Point mutations in a minibinder against a Marinimicrobium DNA transformation protein

The target is a DNA transformation protein from Marinimicrobium, and the sequence used may be just one domain of it. The site combines hydrophobic residues on strands and loops with exposed backbone and several arginines.

Target sequence: MSVSQPALSRALHHLSQVAPVSYRRIFAGIGLYHQQHLFAIMADDRLYFRVDDASRQPYLDRAMPALQPRGAGSSVSHFYQLPDVVLEDSSELLFWMRAAVEASQAPLPEPAYVTAPTQSPVRRFSAG

Starting minibinder, 67 residues: QDFPMSPALREFYDDMEASMREQFGDSPVARRFKRELYRRLARMKSDAEQIQFLFLAYLNFLRENPQ

Folding the sequences together gives this model.
Amino acid sequence: MSVSQPALSRALHHLSQVAPVSYRRIFAGIGLYHQQHLFAIMADDRLYFRVDDASRQPYLDRAMPALQPRGAGSSVSHFYQLPDVVLEDSSELLFWMRAAVEASQAPLPEPAYVTAPTQSPVRRFSAG
Amino acid sequence: QDFPMSPALREFYDDMEASMREQFGDSPVARRFKRELYRRLARMKSDAEQIQFLFLAYLNFLRENPQ
């Protein structure tokens, strides 16, 4: 779950050349944000970009793994590891980062649906 | 609210809870989230499903509670 300072600095160096990026600690690593959208997560010194159905295939084509919290076979198919060659090529990185930011504008779906809030369904924690 | 968590799930949950205490303290919204999360986890039978759900639920909580 930890992210080393060198790994974080390297990721920020490349990403910030493309667009403004901020970060905050999350319990499973570090969340990376562009204009308040969580478009990426770093965990165990690896960088994962948010995907949706339109942007997932390029990662699959390169056999990049999905994020697995704690490595327990619990794949989170909404984040895939970014290829290093993409991170290091600013022109490629621009396109992949735009797709990740666009995907990050939708809330993450949850498996269960019982909701009790009086507010919008997309803004509440799902109950069982 | 005691259901037996596997060791893997407990570590993950404890990490989340510590992070939430640091960022949100003992606020009513954080307590409500943890109570509902715990209830949902107790109804699942697989570590993989529980870990995945906890992770996604937490990310959505952060999105809805930016500070």
């Amino acid at each position: 779950m930890s992210v080393s300072q060198p790994a974080l600095s390297r990721a920020l160096h490349h990403l910030s050349q493309v667009a403004p990026v901020s970060y905050r600690r999350i319990f499973a690593g570090i969340g990376l944000y562009h204009q308040q959208h969580l478009f990426a997560i770093m965990a165990d010194d690896r960088l994962y970009f948010r995907v949706d159905d339109a942007s997932r295939q390029p990662y699959l084509d390169r056999a990049m793994p999905a994020l697995q919290p704690r490595g327990a076979g619990s794949s989170v198919s909404h984040f895939y590891q970014l290829p290093d060659v993409v991170l290091e090529d600013s022109s490629e990185l621009l396109f992949w980062m735009r797709a990740a930011v666009e995907a990050s504008q939708a809330p993450l779906p949850e498996p269960a649906y019982v909701t009790a809030p009086t507010q919008s369904p997309v803004r509440r924690f799902s109950a069982g | 609210q005691d259901f037996p968590m596997s060791p893997a799930l407990r570590e993950f949950y404890d990490d989340m809870e510590a992070s939430m205490r640091e960022q949100f303290g003992d606020s009513p919204v954080a307590r409500r989230f943890k109570r509902e999360l715990y209830r949902r986890l107790a109804r699942m039978k697989s570590d993989a499903e529980q870990i995945q759900f906890l992770f996604l639920a937490y990310l959505n909580f952060l999105r809805e509670n930016p500070q």

At the outset, binder helix 1 runs past target R24, R25, F27 and R70. Helix 3 covers a hydrophobic surface that includes target F27, I41, F79 and L108. All structures and effects are computed rather than measured, with each effect obtained by comparing predicted interfaces. Every variant is made from and judged against the parent sequence, the best design up to that point.

1. A57V, in helix 3, is predicted to be deleterious. Binder A57 has no consistent contact with the target, and the valine only grazes target E110. Elsewhere, binder D15 loses its salt bridge to target R70, and binder Q23 its hydrogen bond to target R24. Valine is β-branched and suits a helix less well than alanine, so it may disturb the binder's own packing.

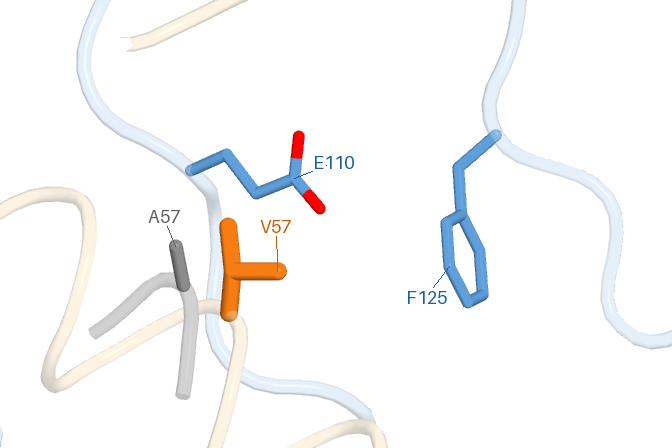
A57V near target E110 and F125, with the old side chain in gray, the new one in orange and target residues in blue. Here and below, any dashes link polar atoms that lie close in one sampled model; the discussion ignores those that don't recur across predictions.

2. N60D makes the modelled interaction much weaker. In the parent sequence, this helix 3 asparagine rests against target L108 and hydrogen bonds to its backbone. The variant cannot be placed reliably on the target, so its contacts are unknown. Aspartate has a similar shape but is charged and cannot donate a hydrogen bond, which is a plausible cause.

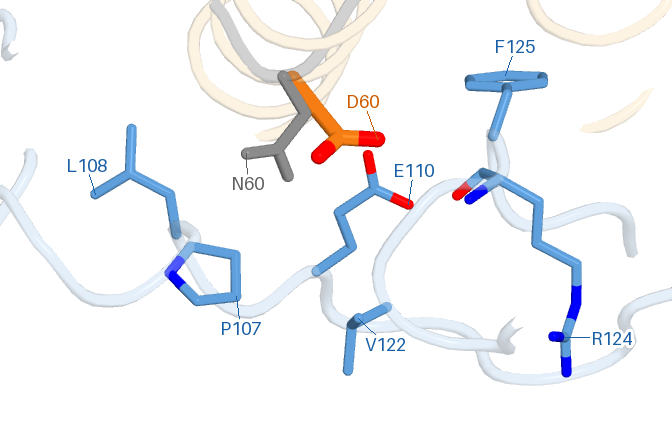
N60D overlaid on the parent's pose, with target residues including P107, L108 and E110.

3. With D15R, in helix 1, the modelled interaction gets weaker. The aspartate forms a salt bridge with target R70, whereas the arginine lies against target F27. Reversing the charge removes an attraction to R70, and the new packing apparently does not compensate.

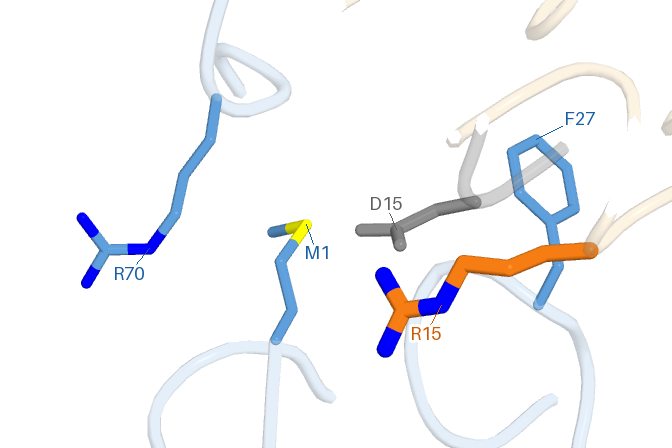
D15R with target M1, F27 and R70.

4. F33K is predicted to be neutral. Neither side chain at this helix 2 position keeps a stable contact with the target, which probably explains why such a marked chemical change is tolerated. Binder L54 and L62 lose contact with target F27 and I26, respectively, at no evident cost. The mutation is not carried forward.

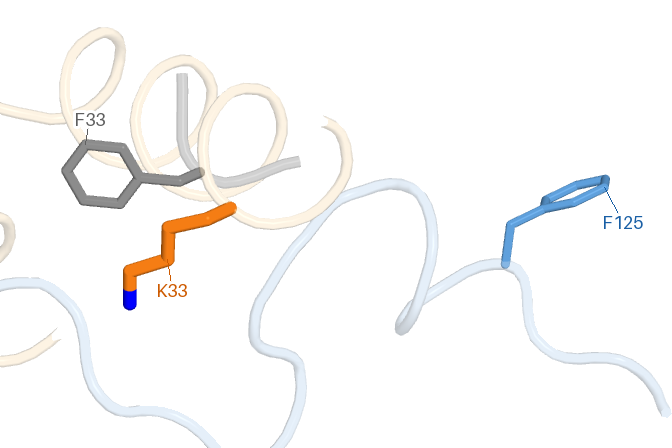
F33K with target F125.

5. R43S, also in helix 2, leaves the modelled interaction essentially unchanged. The arginine has no lasting partner on the target, and the serine just brushes target V114. Nearby, binder R40 comes to rest on target Y113. Position 43 seems to contribute little, and the parent sequence is retained.

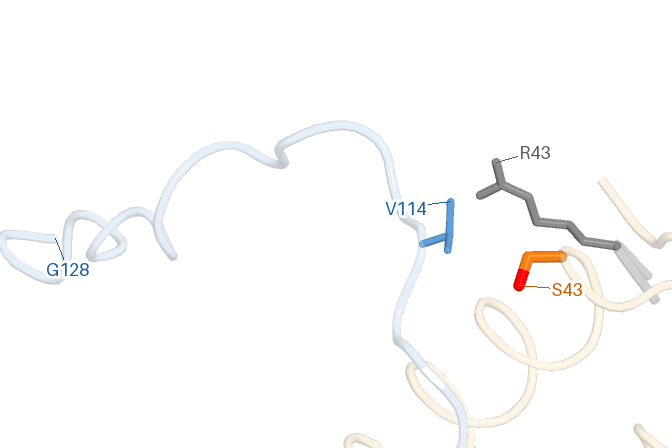
R43S with target V114 and G128.

6. Q23N, in helix 1, is predicted to be beneficial. The glutamine hydrogen bonds to target R24 and to the backbone of target R25. Asparagine, shorter by a methylene group, keeps the backbone bond and lies against R24 instead. Along the same helix, binder E11 gains a salt bridge to target R70, and binder D15 meets target F27 and A28, although some packing is lost elsewhere. The shorter amide may let helix 1 settle more favorably. This variant becomes the parent sequence.

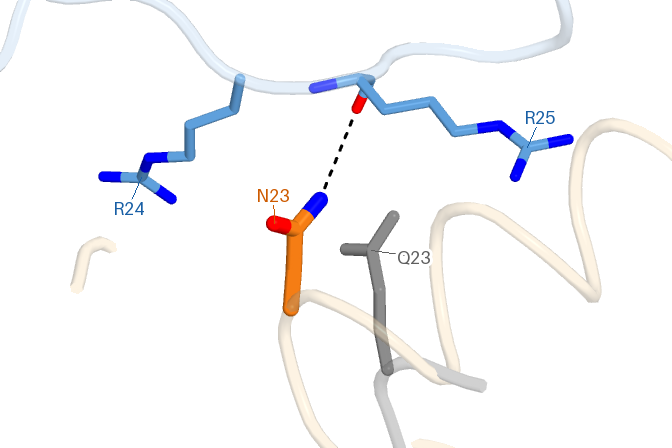
Q23N with target R24 and R25.

7. R63Q, in helix 3, is predicted to be strongly deleterious. The arginine lies against target P107. The glutamine instead hydrogen bonds to target H37 and to the backbone of target Q36 and L38, while binder N60 loses a hydrogen bond to target E110. The new bonds appear to be a poor exchange for contact with the loop bearing P107 and E110.

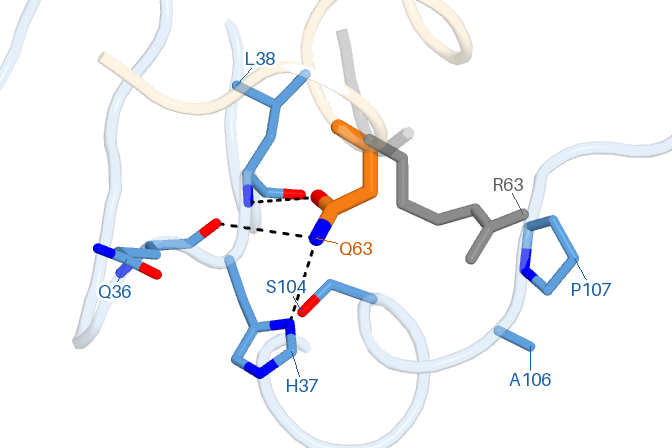
R63Q with target residues including Q36, H37, L38 and P107.

8. The modelled interaction gets weaker with R40F, in helix 2. The arginine only skims target Y113 and T115, while the phenylalanine engages Q119, S120 and P121 in the target's C-terminal segment. Binder F33, E36 and F53 also gather around P121, but binder E22 loses its salt bridge to target R25, and binder S19 its contact with target I26. The added packing may come at the expense of the main site.

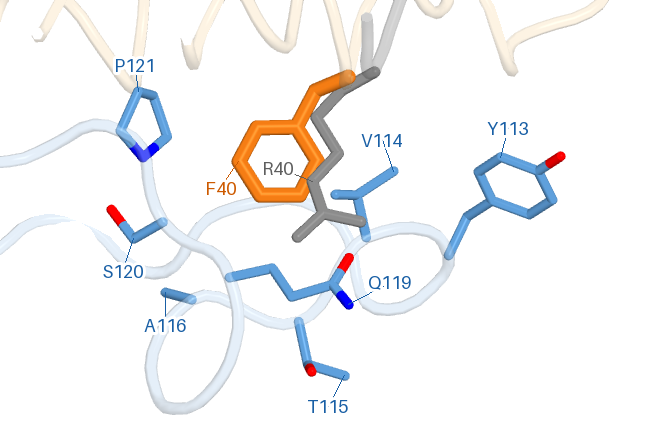
R40F with target residues including Y113, T115, Q119, S120 and P121.

9. For R40K, the predicted effect is neutral. The lysine rests on target Y113, which the arginine touches only lightly, and no other contacts change. Keeping a long, flexible, positively charged side chain probably preserves the existing arrangement. The parent sequence keeps R40.

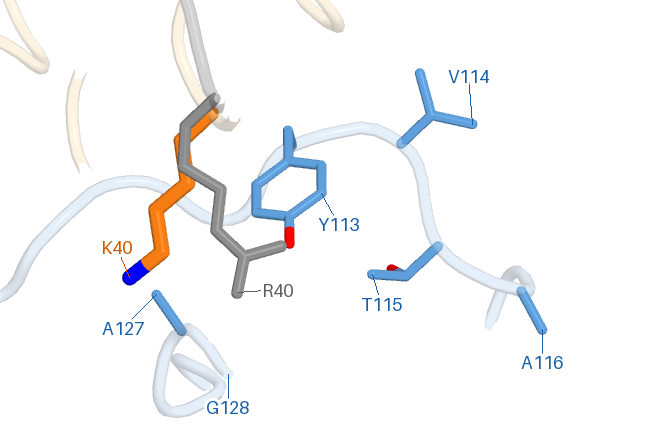
R40K with target residues including Y113, V114, T115 and A116.

10. R63S weakens the modelled interaction. The arginine's packing against target P107 gives way to a glancing contact between serine and target L38. In helix 1, binder E11, D15 and S19 also lose some packing. Serine and glutamine both give up P107, which suggests that this position benefits from the reach of arginine, and perhaps its charge.

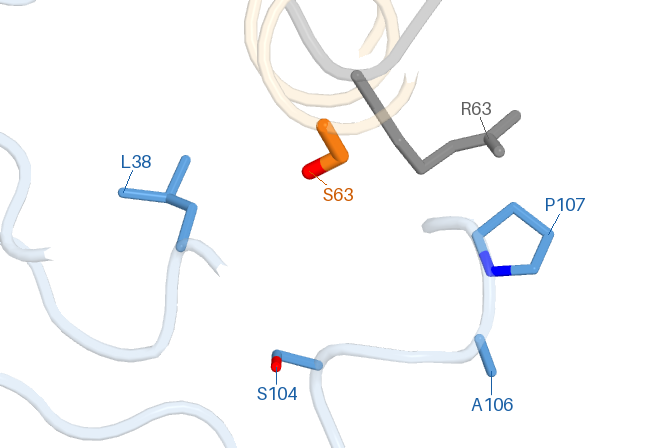
R63S with target L38, S104, A106 and P107.

11. E11L, in helix 1, has a large deleterious effect in the prediction. The glutamate both lies against target R70 and forms a salt bridge with it. Leucine keeps the contact but cannot pair with the charge, and binder I51 also parts from R70. Charge pairing therefore seems to matter more here than simply filling the space.

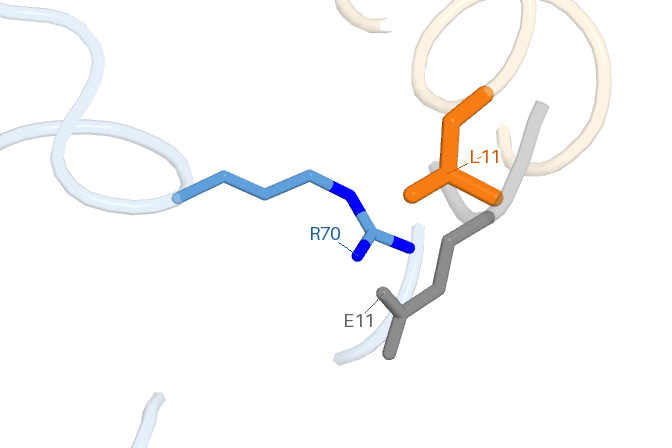
E11L with target R70.

12. F55M, in the middle of helix 3, is predicted to be deleterious. The phenylalanine sits in a hydrophobic pocket formed by target F27, I41, L67, P69, V76 and F79. Methionine keeps F27, P69 and V76 but misses I41, L67 and F79, and the salt bridge from binder E11 to target R70 also disappears. A slender, flexible chain probably fills the pocket less well than a broad ring.

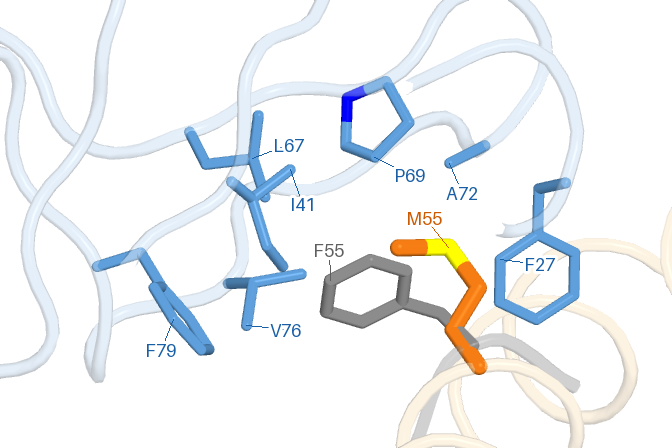
F55M with target residues including F27, I41, L67, P69, V76 and F79.

13. With R40W, the modelled interaction gets far weaker. In place of the arginine's light contacts, tryptophan lies against target Y113, A116 and P117. Binder R43 also reaches P117, while binder S19 loses target I26. As with phenylalanine, an aromatic residue here adds contact with the C-terminal segment to no benefit, though the contacts do not explain the size of the loss.

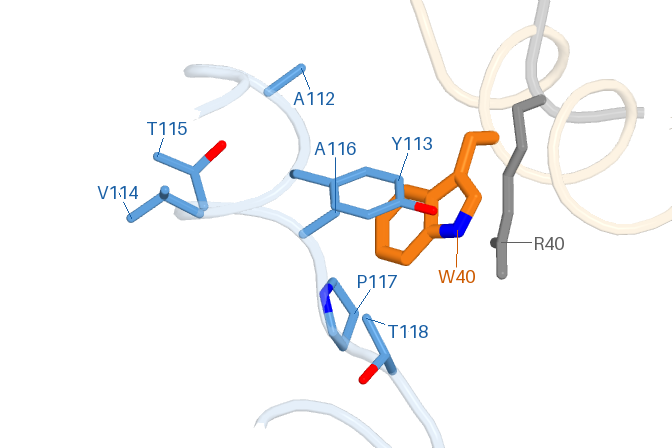
R40W with target residues A112 through T118.

14. F55L gives a weaker modelled interaction. Of the pocket residues that the phenylalanine touches, leucine retains only target F27 and P69, leaving I41, L67, V76 and F79. Together with the methionine variant, this implies that hydrophobicity alone is insufficient and that the size and shape of the ring matter.

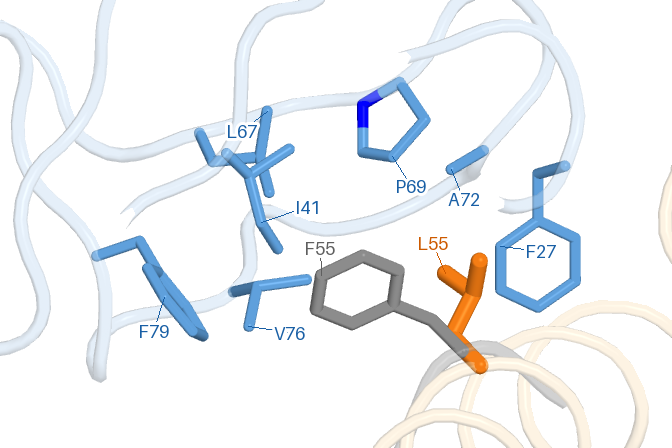
F55L with target residues including F27, I41, L67, P69, V76 and F79.

15. S19L, in helix 1, is predicted to be highly deleterious. The serine sits against target R25 and I26, and leucine extends this contact to target F27. However, binder D15, F53 and F55 lose their packing against target A28, Y113 and F79, respectively. The bulkier side chain may act as a wedge where helix 1 needs to approach closely.

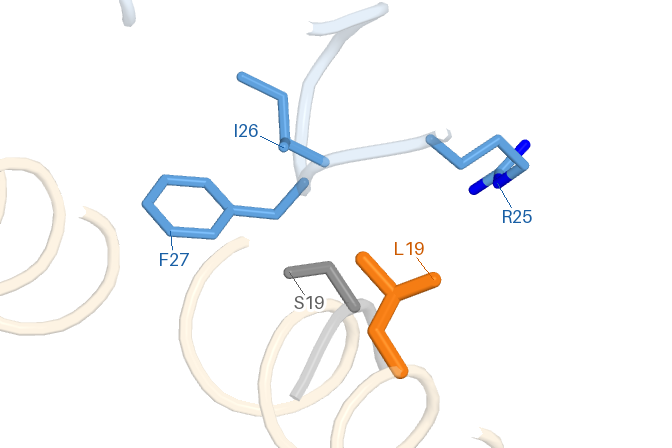
S19L with target R25, I26 and F27.

16. P66T, in the binder's C-terminal loop, greatly weakens the modelled interaction. The proline makes only marginal contact with target Q36, and the threonine is similarly tenuous against target R24. Binder R63 gains a hydrogen bond to the backbone of target Q105. These contacts do not account for the result, although proline's rigid backbone may help define the end of helix 3.

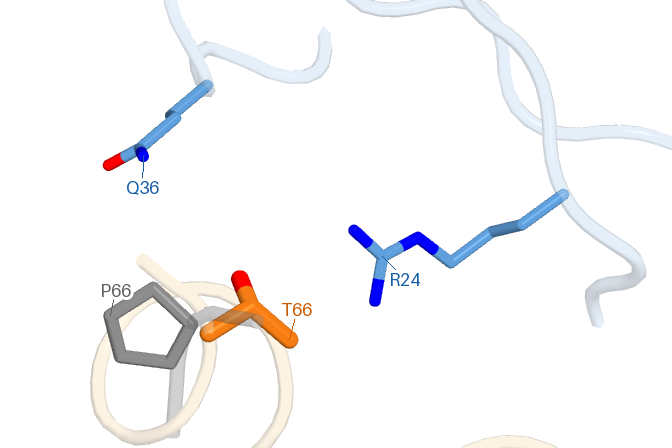
P66T with target R24 and Q36.

17. With L56N, in helix 3, the modelled interaction gets stronger. The leucine rests against target L108. Asparagine preserves this contact and adds a hydrogen bond to the backbone of target P109. Binder A48 and I51 also settle against the target loop at G71 and A72, while some packing with target R70 and Y113 is lost. An amide probably suits this spot because it can donate to an exposed backbone carbonyl, which leucine cannot. The mutation is carried forward.

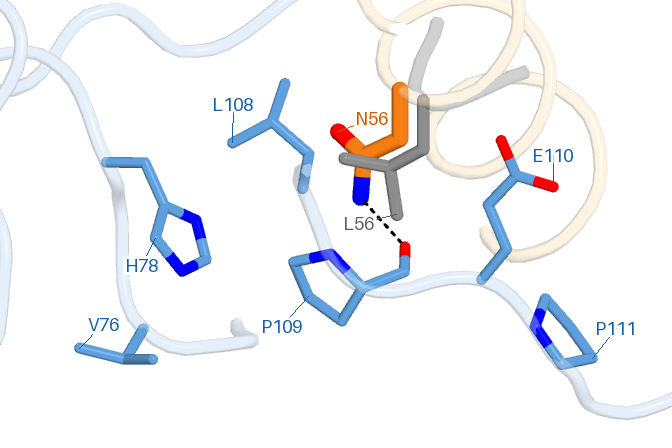
L56N with target residues including H78, L108, P109 and E110.

The best design overall is Q23N+L56N. Its modelled interaction is far stronger than that of the starting design, and its interface is predicted with confidence.

Final sequence: QDFPMSPALREFYDDMEASMRENFGDSPVARRFKRELYRRLARMKSDAEQIQFLFNAYLNFLRENPQ

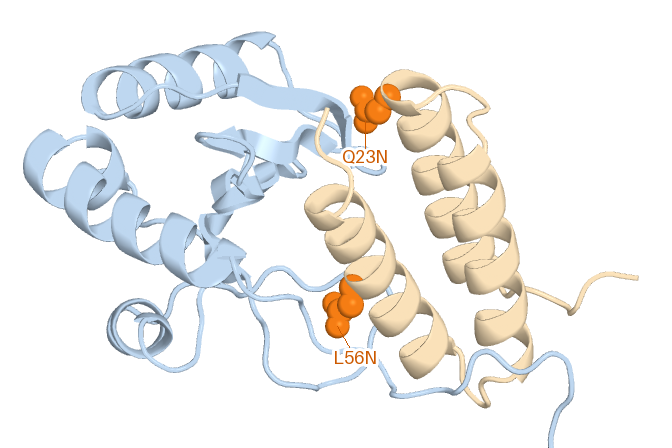
The final complex, with the target in pale blue, the binder in pale orange and the side chains changed by Q23N+L56N as orange spheres.

Against this target, the predictions favor a hydrophobic core bordered by well-placed polar side chains. At the center, binder F55 fills the pocket lined by target F27, I41, L67, P69 and F79, where its ring is preferred to methionine or leucine. Binder L59 and L62 extend the core over target I26, and binder F12, M16 and Y58 surround target F27, although no variant tests these positions.

Around the core, the predictions favor short amides that hydrogen bond to the target backbone: binder N23 to R25, N56 to P109 and N60 to L108. They also favor acidic residues at binder positions 11 and 15 near target R70, a small residue at 19, an arginine at 63 that reaches target P107, and proline at 66. Binder position 40 accepts arginine or lysine, and in the final model R40 forms a salt bridge with target E110. Binder positions 33 and 43 tolerate the mutations tried.

The changes that the predictions disfavor in the binder are loss of negative charge at 11 or 15, aspartate at 60, extra bulk at 19 or 57, shorter side chains at 63 and aromatic residues at 40. Several of these create new contacts yet weaken the modelled interaction, so an added contact should be weighed against what the rest of the interface gives up.